The target is a recombinase family protein from Kribbella qitaiheensis.

Target sequence: MTILAENSVSTGQKPAPYVAAYIRRHVLMTPREMAQAQQGIIAFARARGLEIAEIFVEELETVPDAFARMAEKLHGTGERVVILPGVHHLAGLGTPPLVALQAFTADGVQVLIAGHVE

Starting minibinder: SQEIKEEVAEEIMEYFLPRLIERNPRFRPLVLRVLASNKGSSAKKLVEEFIKEFKEAAKSSDEEDRRILEALIRIFEELLEMLQ

Here is the predicted structure of the unmutated complex.
Amino acid sequence: MTILAENSVSTGQKPAPYVAAYIRRHVLMTPREMAQAQQGIIAFARARGLEIAEIFVEELETVPDAFARMAEKLHGTGERVVILPGVHHLAGLGTPPLVALQAFTADGVQVLIAGHVE
Amino acid sequence: SQEIKEEVAEEIMEYFLPRLIERNPRFRPLVLRVLASNKGSSAKKLVEEFIKEFKEAAKSSDEEDRRILEALIRIFEELLEMLQ
Repeated sequence: MTILAENSVSTGQKPAPYVAAYIRRHVLMTPREMAQAQQGIIAFARARGLEIAEIFVEELETVPDAFARMAEKLHGTGERVVILPGVHHLAGLGTPPLVALQAFTADGVQVLIAGHVE
Repeated sequence: SQEIKEEVAEEIMEYFLPRLIERNPRFRPLVLRVLASNKGSSAKKLVEEFIKEFKEAAKSSDEEDRRILEALIRIFEELLEMLQ
């Protein structure tokens, strides 16, 4: 190891973002569609140079425990990102989907939609 | 803005309605009737009509169909709240 470790001016590299993904299985989704959504999110993140730390999966008709756990992990400082397969995965959480999106952005979390470039 | 709310509601309906028809053909007449009867209507009106029809259909549905309709009712009620 060289003595160059003290590059005092320059080590302004910021930490890699915390990247979460959220998938909610709806009453009309098959296991195959769930697997496809998960693979699509992984491919989307890879194309953008993002490393997903955790994929939170909500099973059908359950209390949204996975969403709550994700929200706890998104609490904090630094760059935080959530990837969704589409806005419809926020449906059925007990609040309107746009309200959920706005709450994330108000907290400084960047929301990315993998299913469409919108 | 209301325009964004309408776009989100339409996107969510466009996800669920075709899948309802594809997976459960018994709901095709209901979905097509609501769409035809409300052509040109606002997203809010369309959501209201689907909620009404899903609730009516649930009254005469078996357990599996009722479960599906009730899940969609919850989703569509969230959309209606968003649109108000």

Every structure and binding outcome described here was predicted by computer rather than measured.

The first candidate made three swaps in the binder: R to K at position 19, I to V at 68 and R to F at 74. In helix 1, R19 had touched target L28 and formed a salt bridge with E33. In helix 4, I68 had rested on target V27, while R74 had no lasting partner. The candidate was predicted to bind more tightly and became the current lead. K19 kept the old contacts and also paired with target E118, V68 reached L28 as well as V27, and F74 lay against G92 and G94. Glycines leave backbone exposed for a flat ring to cover, though any of the swaps may have helped.

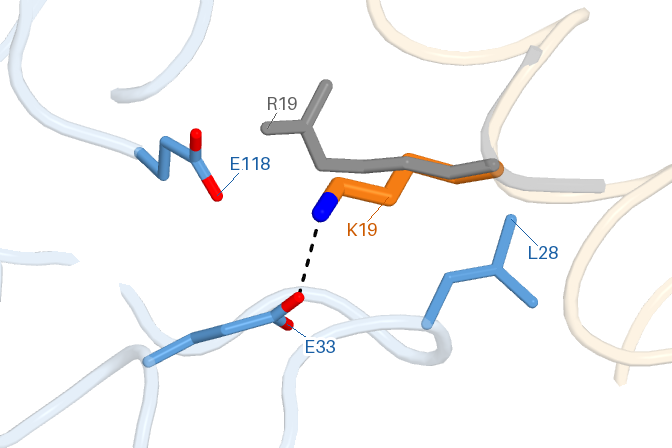
R to K at position 19 beside target L28, E33 and E118, with the old side chain gray, the new one orange and target residues blue. Only one of the repeated predictions is pictured each time, with dashes for its possible hydrogen bonds; some don't hold up in repeat predictions, and the text doesn't count them.

Next came K to W at position 19, E to D at 78 and E to M at 81. K19 had supplied those salt bridges, while in helix 4, E78 had hydrogen-bonded to the target's G92–T95 loop backbone and E81 had touched P96. This candidate underperformed badly in silico, with no reliable placement on the target. Losing the positive charge or shortening E78 could each have been responsible.

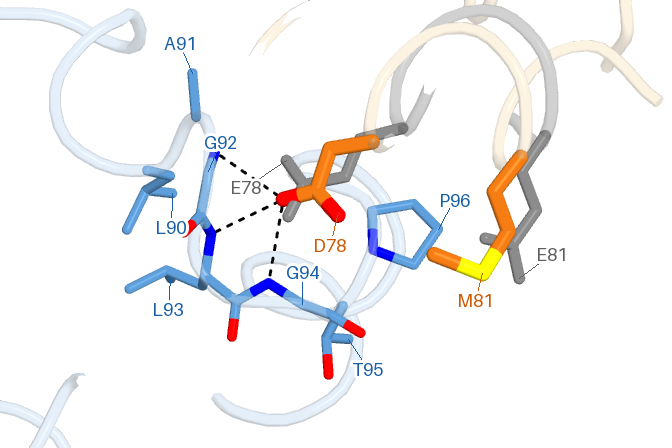
E to D at position 78 and E to M at 81, beside target L90 through P96.

A lone swap, L to D at position 20, replaced a helix 1 residue that only grazed target L28. Predicted binding was much weaker, and no dependable pose emerged. So faint a contact hardly explains that, though aspartate may have unsettled the binder's own helix packing.

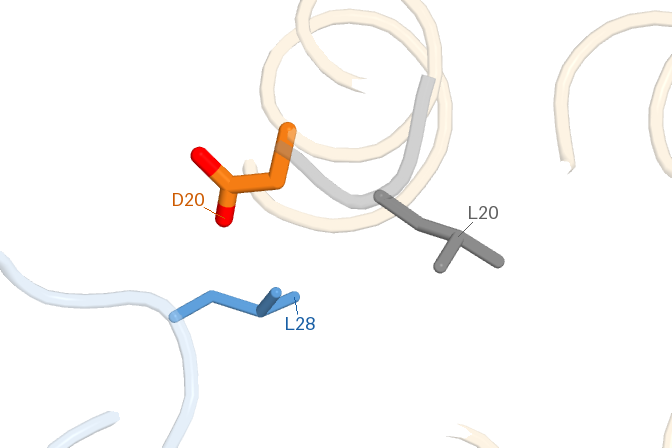
L to D at position 20 near target L28, with the variant laid onto the earlier pose.

E to R at position 78 reversed the charge on the residue holding the target's G92–T95 loop. The swap was expected to hurt. R78 still touched G94 and T95, but the hydrogen bonds vanished, probably because arginine cannot accept them from backbone NH groups as glutamate can.

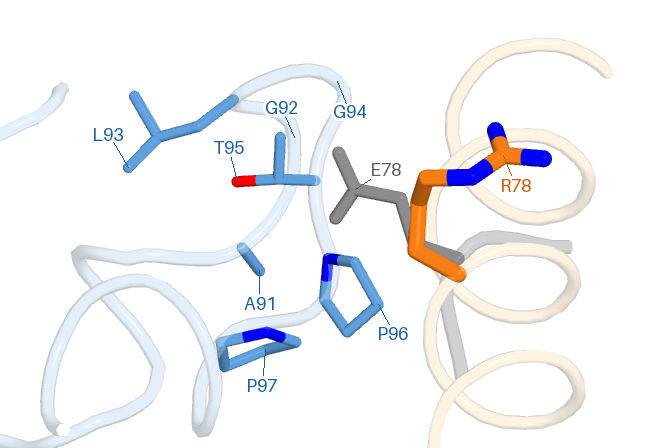
E to R at position 78, beside target A91 through P97.

The following candidate combined E to I at position 11, L to M at 20 and A to S at 71. The old residues had, respectively, touched target V87, grazed L28 and rested on V27. It performed about as well as the current lead in silico and was not kept. Those contacts survived, and S71 added a hydrogen bond to target E61. Binder F16 gained target A91 while binder V68 lost V27, so gains and losses may have cancelled.

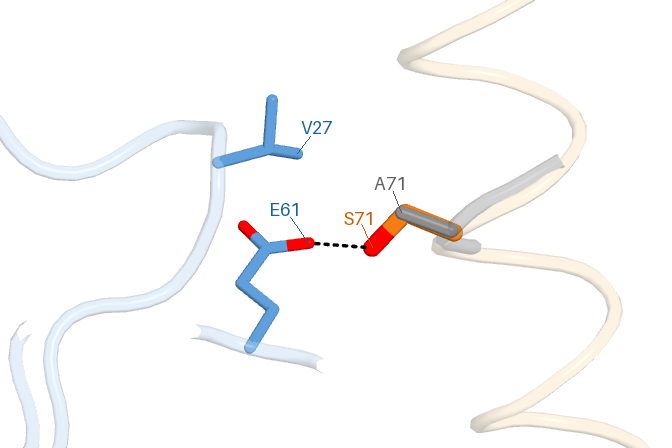
A to S at position 71, with target V27 and E61.

I to K at position 12 changed a helix 1 residue nestled against target H88, A91 and P97. The candidate was predicted to bind far more weakly and found no convincing pose. This largely nonpolar patch probably offered a charged amine little compensation for leaving water.

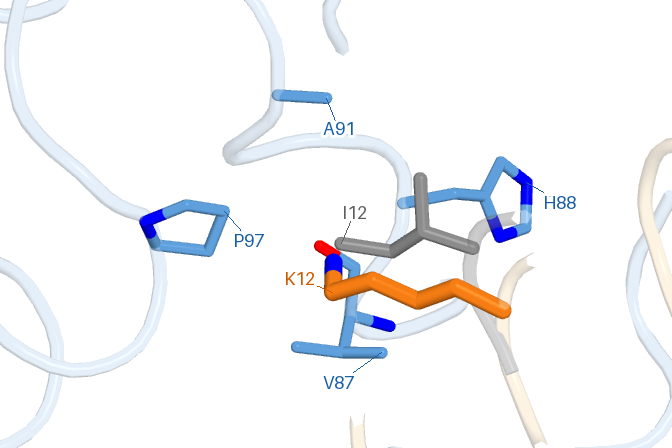
I to K at position 12 near target V87, H88, A91 and P97, with the variant laid onto the earlier pose.

Then came I to L at position 4, R to A at 67 and E to S at 81. I4 had touched target L98, R67 had lacked a regular partner, and E81 had leaned on P96. Predicted binding was essentially unchanged, and the current lead stayed. L4 kept the L98 contact, A67 remained unengaged, and S81 only brushed P96, suggesting that the glutamate at 81 was dispensable.

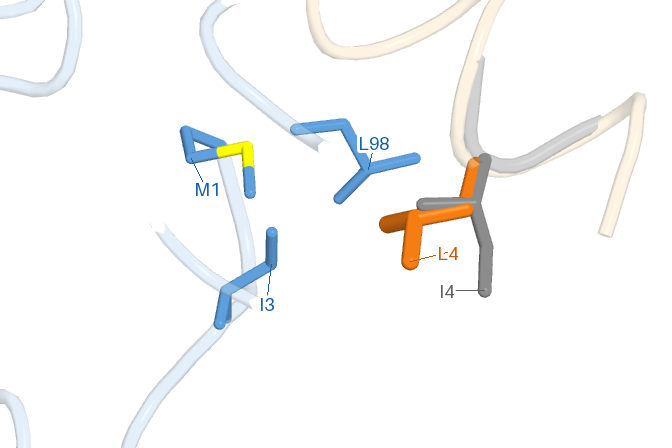
I to L at position 4, with target M1, I3 and L98.

Three swaps clustered in helix 1: K to H at position 19, L to K at 20 and R to N at 23. Both K19 and R23 had touched target L28 and paired with E33, while L20 had skimmed L28. Together they were expected to hurt considerably. H19 scarcely reached E33, and N23 lost steady contact altogether. K20 formed its own salt bridge to E33, apparently too little to replace the long, positive side chains at 19 and 23.

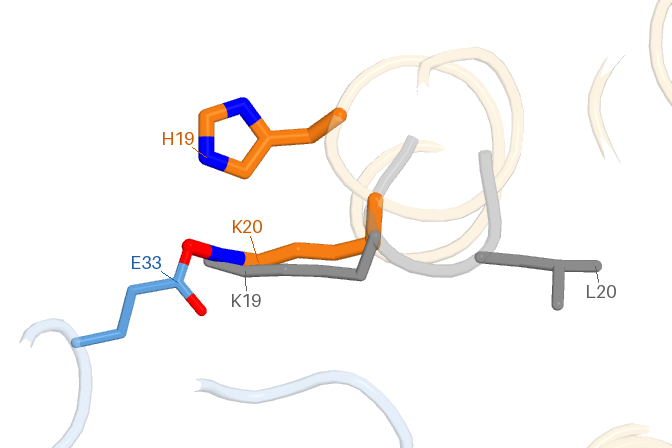
K to H at position 19 and L to K at 20 near target E33, with the old binder laid onto the new pose.

Another candidate carried K to I at position 19, L to D at 20 and F to L at 74. K19 had paired with target E33 and E118, L20 had brushed L28, and F74 had covered G92 and G94. It fell far behind the current lead in silico. I19 and D20 made only glancing contact with L28, and L74 had no stable partner. Losing the salt bridges and the ring plausibly mattered, though D20 had already fared poorly alone.

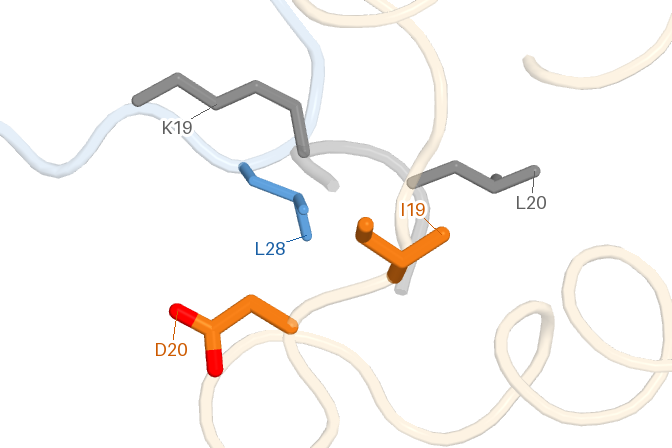
K to I at position 19 and L to D at 20 near target L28, with the old binder laid onto the new pose.

E to L at position 11 arrived with K to R at 19 and N to Q at 24. E11 had touched target V87, K19 had held its salt bridges, and N24, in a binder loop, had grazed L28. Much weaker binding was predicted, with no trustworthy pose. The contacts offered no clear explanation, since the starting design had accommodated R19 and an earlier candidate had tolerated a nonpolar residue at 11.

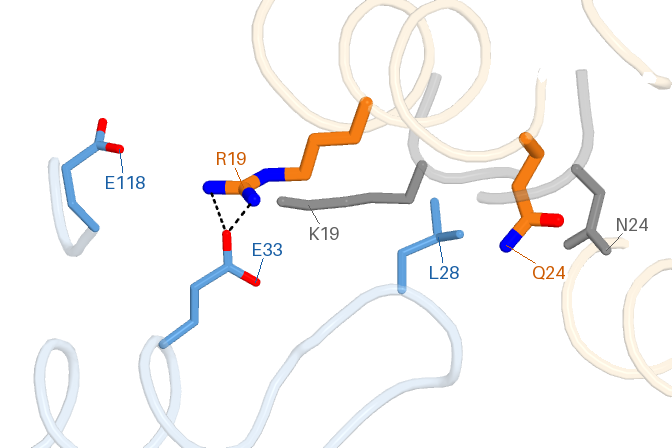
K to R at position 19 and N to Q at 24, with target L28, E33 and E118.

The next swaps were I to Y at position 12, R to Q at 23 and E to R at 81. I12 had sat against target H88, A91 and P97, R23 against L28 and E33, and E81 against P96. The combination underperformed by a wide margin in silico. Y12, Q23 and R81 did hydrogen-bond to the target backbone, at A91, L28 and G94 respectively. But the salt bridge from 23 disappeared, binder V68 lost target L28, and binder L79 lost P97. The bulkier tyrosine may have disturbed the fit.

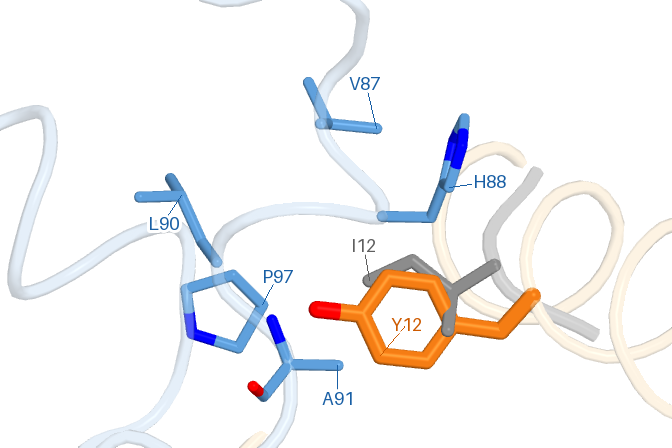
I to Y at position 12, with target V87, H88, L90, A91 and P97.

E to V at position 78 put a small, branched residue where glutamate had bonded to the target's G92–T95 backbone. This was expected to hurt severely, and the binder could not be placed with confidence. Valine's side chain cannot accept hydrogen bonds, which again pointed to the carboxylate.

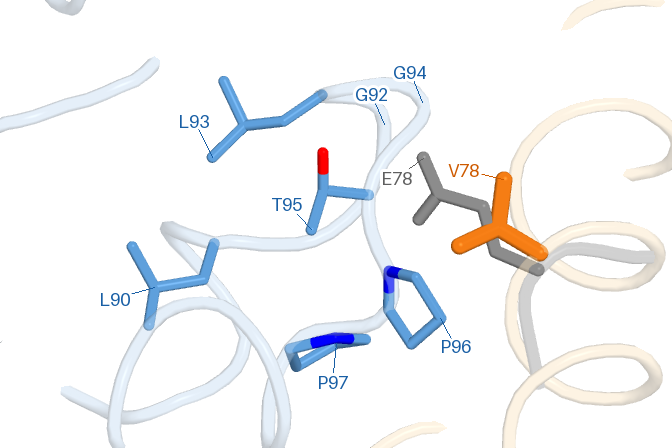
E to V at position 78, with target L90 and G92 through P97.

F to H at position 16 was joined by L to I at 35 and F to E at 74. F16, in helix 1, had rested on target H26, L35 in helix 2 had made no sustained target contact, and F74 had covered G92 and G94. The candidate was predicted to bind much more weakly. In a shifted pose, H16 hydrogen-bonded to target H88, while I35 and E74 went unpartnered. Binder E7 and E11 gained contacts, but binder I4 lost target L98 and binder I12 lost H88 and P97. Removing both phenylalanines may have loosened the nonpolar packing.

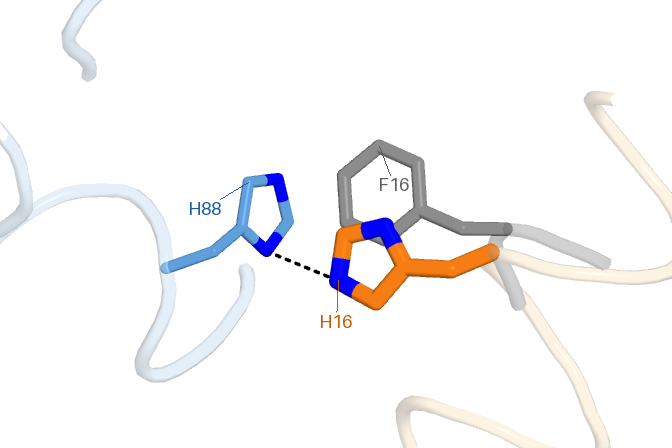
F to H at position 16 near target H88, with the old binder laid onto the new pose.

Y to L at position 15, K to Q at 19 and N to H at 24 followed. Y15, in helix 1, had touched target H88, K19 had paired with E33 and E118, and N24 had skimmed L28. In silico, this set underperformed heavily. L15 and H24 kept similar contacts, but Q19 retained only L28, and binder V68 lost its contact there. The missing salt bridges were a plausible cause, though not an isolated one.

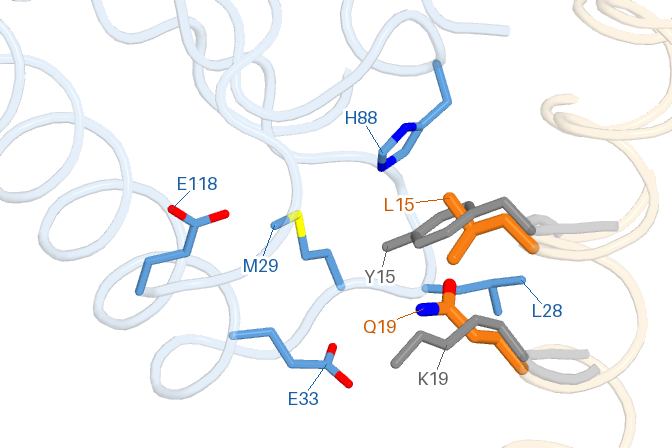
K to Q at position 19 and Y to L at 15, with target L28, M29, E33, H88 and E118.

A further candidate brought V to I at position 8, L to S at 35 and A to S at 71. V8, in helix 1, had just brushed target V87 and P97, L35 had no steady partner, and A71 had touched V27. It outperformed the current lead in silico and replaced it, carrying all three swaps forward. I8 reached target L98 as binder I4 let go, S35 stayed unengaged, and S71 kept V27. Isoleucine's extra carbon may have improved the packing, but the credit could not be divided.

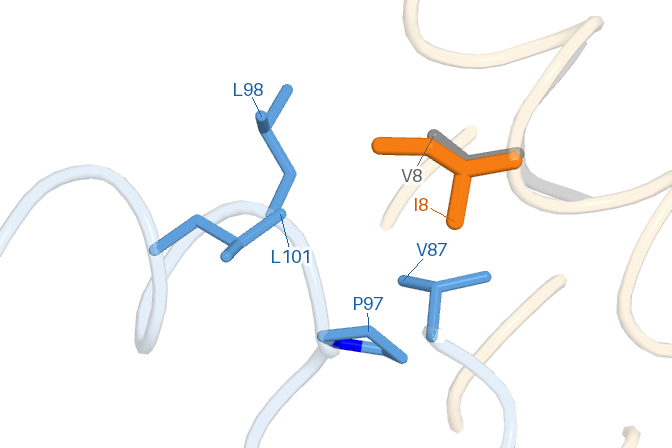
V to I at position 8, with target V87, P97, L98 and L101.

E to S at position 78 shortened the side chain that had gripped the target's G92–T95 backbone. Far weaker binding was predicted. S78 merely brushed G92, T95, P96 and P97, its hydroxyl presumably lacking the reach and charge to replace glutamate.

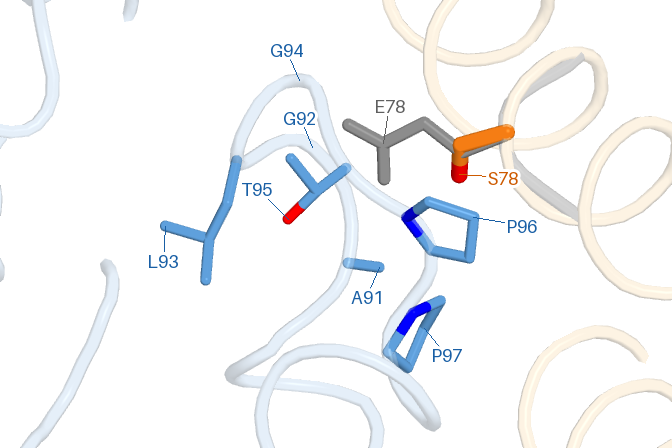
E to S at position 78, beside target A91 through P97.

E to M at position 81, this time alone, changed the residue leaning on target P96. The candidate was predicted to bind more tightly and became the current lead. M81 stayed on P96, where a flexible nonpolar chain probably suited the proline ring better. The pose also shifted: binder E11 gained target G86 and hydrogen bonds to the V87 and H88 backbone, while binder K5 and I8 left L98 and binder I12 left H88. This swap's earlier poor showing thus probably came from its companions, W19 and D78.

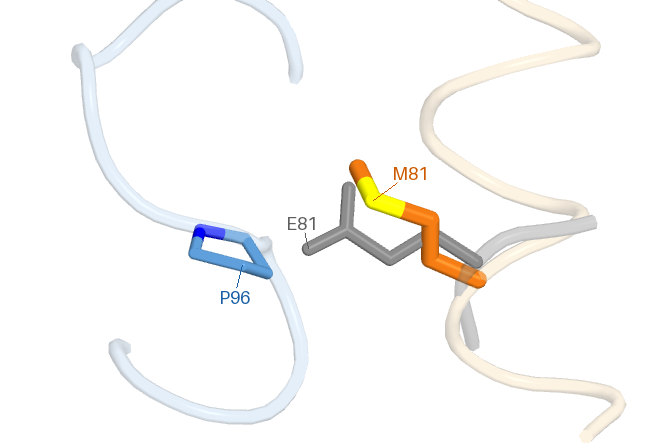
E to M at position 81 near target P96, with the old binder laid onto the new pose.

That candidate was the best overall, with a confidently modelled interface and much tighter predicted binding than the start. It carried I8, K19, S35, V68, S71, F74 and M81.

Final minibinder: SQEIKEEIAEEIMEYFLPKLIERNPRFRPLVLRVSASNKGSSAKKLVEEFIKEFKEAAKSSDEEDRRVLESLIFIFEELLMMLQ

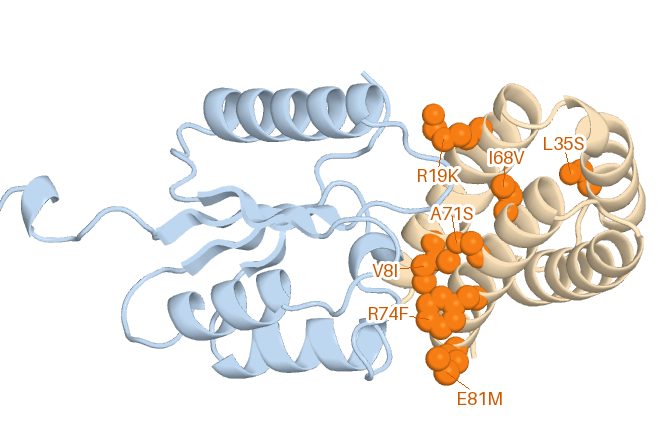
The final complex, with the target pale blue, the binder pale orange and side chains that differ from the start as orange spheres.

For this target, the predictions favored a binder presenting helices 1 and 4. The clearest preference was for glutamate at binder position 78, hydrogen-bonding to the target backbone at G92; arginine, valine and serine each fared worse. Long, positive side chains at 19 and 23 suited the area around target L28 and E33, although that evidence came from combined swaps.

Much of the remaining interface was aromatic or nonpolar. In the final model, binder Y15 and F16 met target H26 and H88, binder F74 covered G92, and the small binder residues V68 and S71 sat on V27. Binder L72, I75, L79 and M82 added packing, and methionine outdid glutamate at 81, against target P96. Binder E11 supplied hydrogen bonds around target V87 and H88, though isoleucine was tolerated there in an earlier pose.

The predictions argued against lysine at binder position 12, aspartate at 20 and, less directly, losing the charge at 19 or the ring at 74. They also favored keeping the existing packing and salt bridges, since several candidates that gave these up gained new hydrogen bonds and still fared far worse.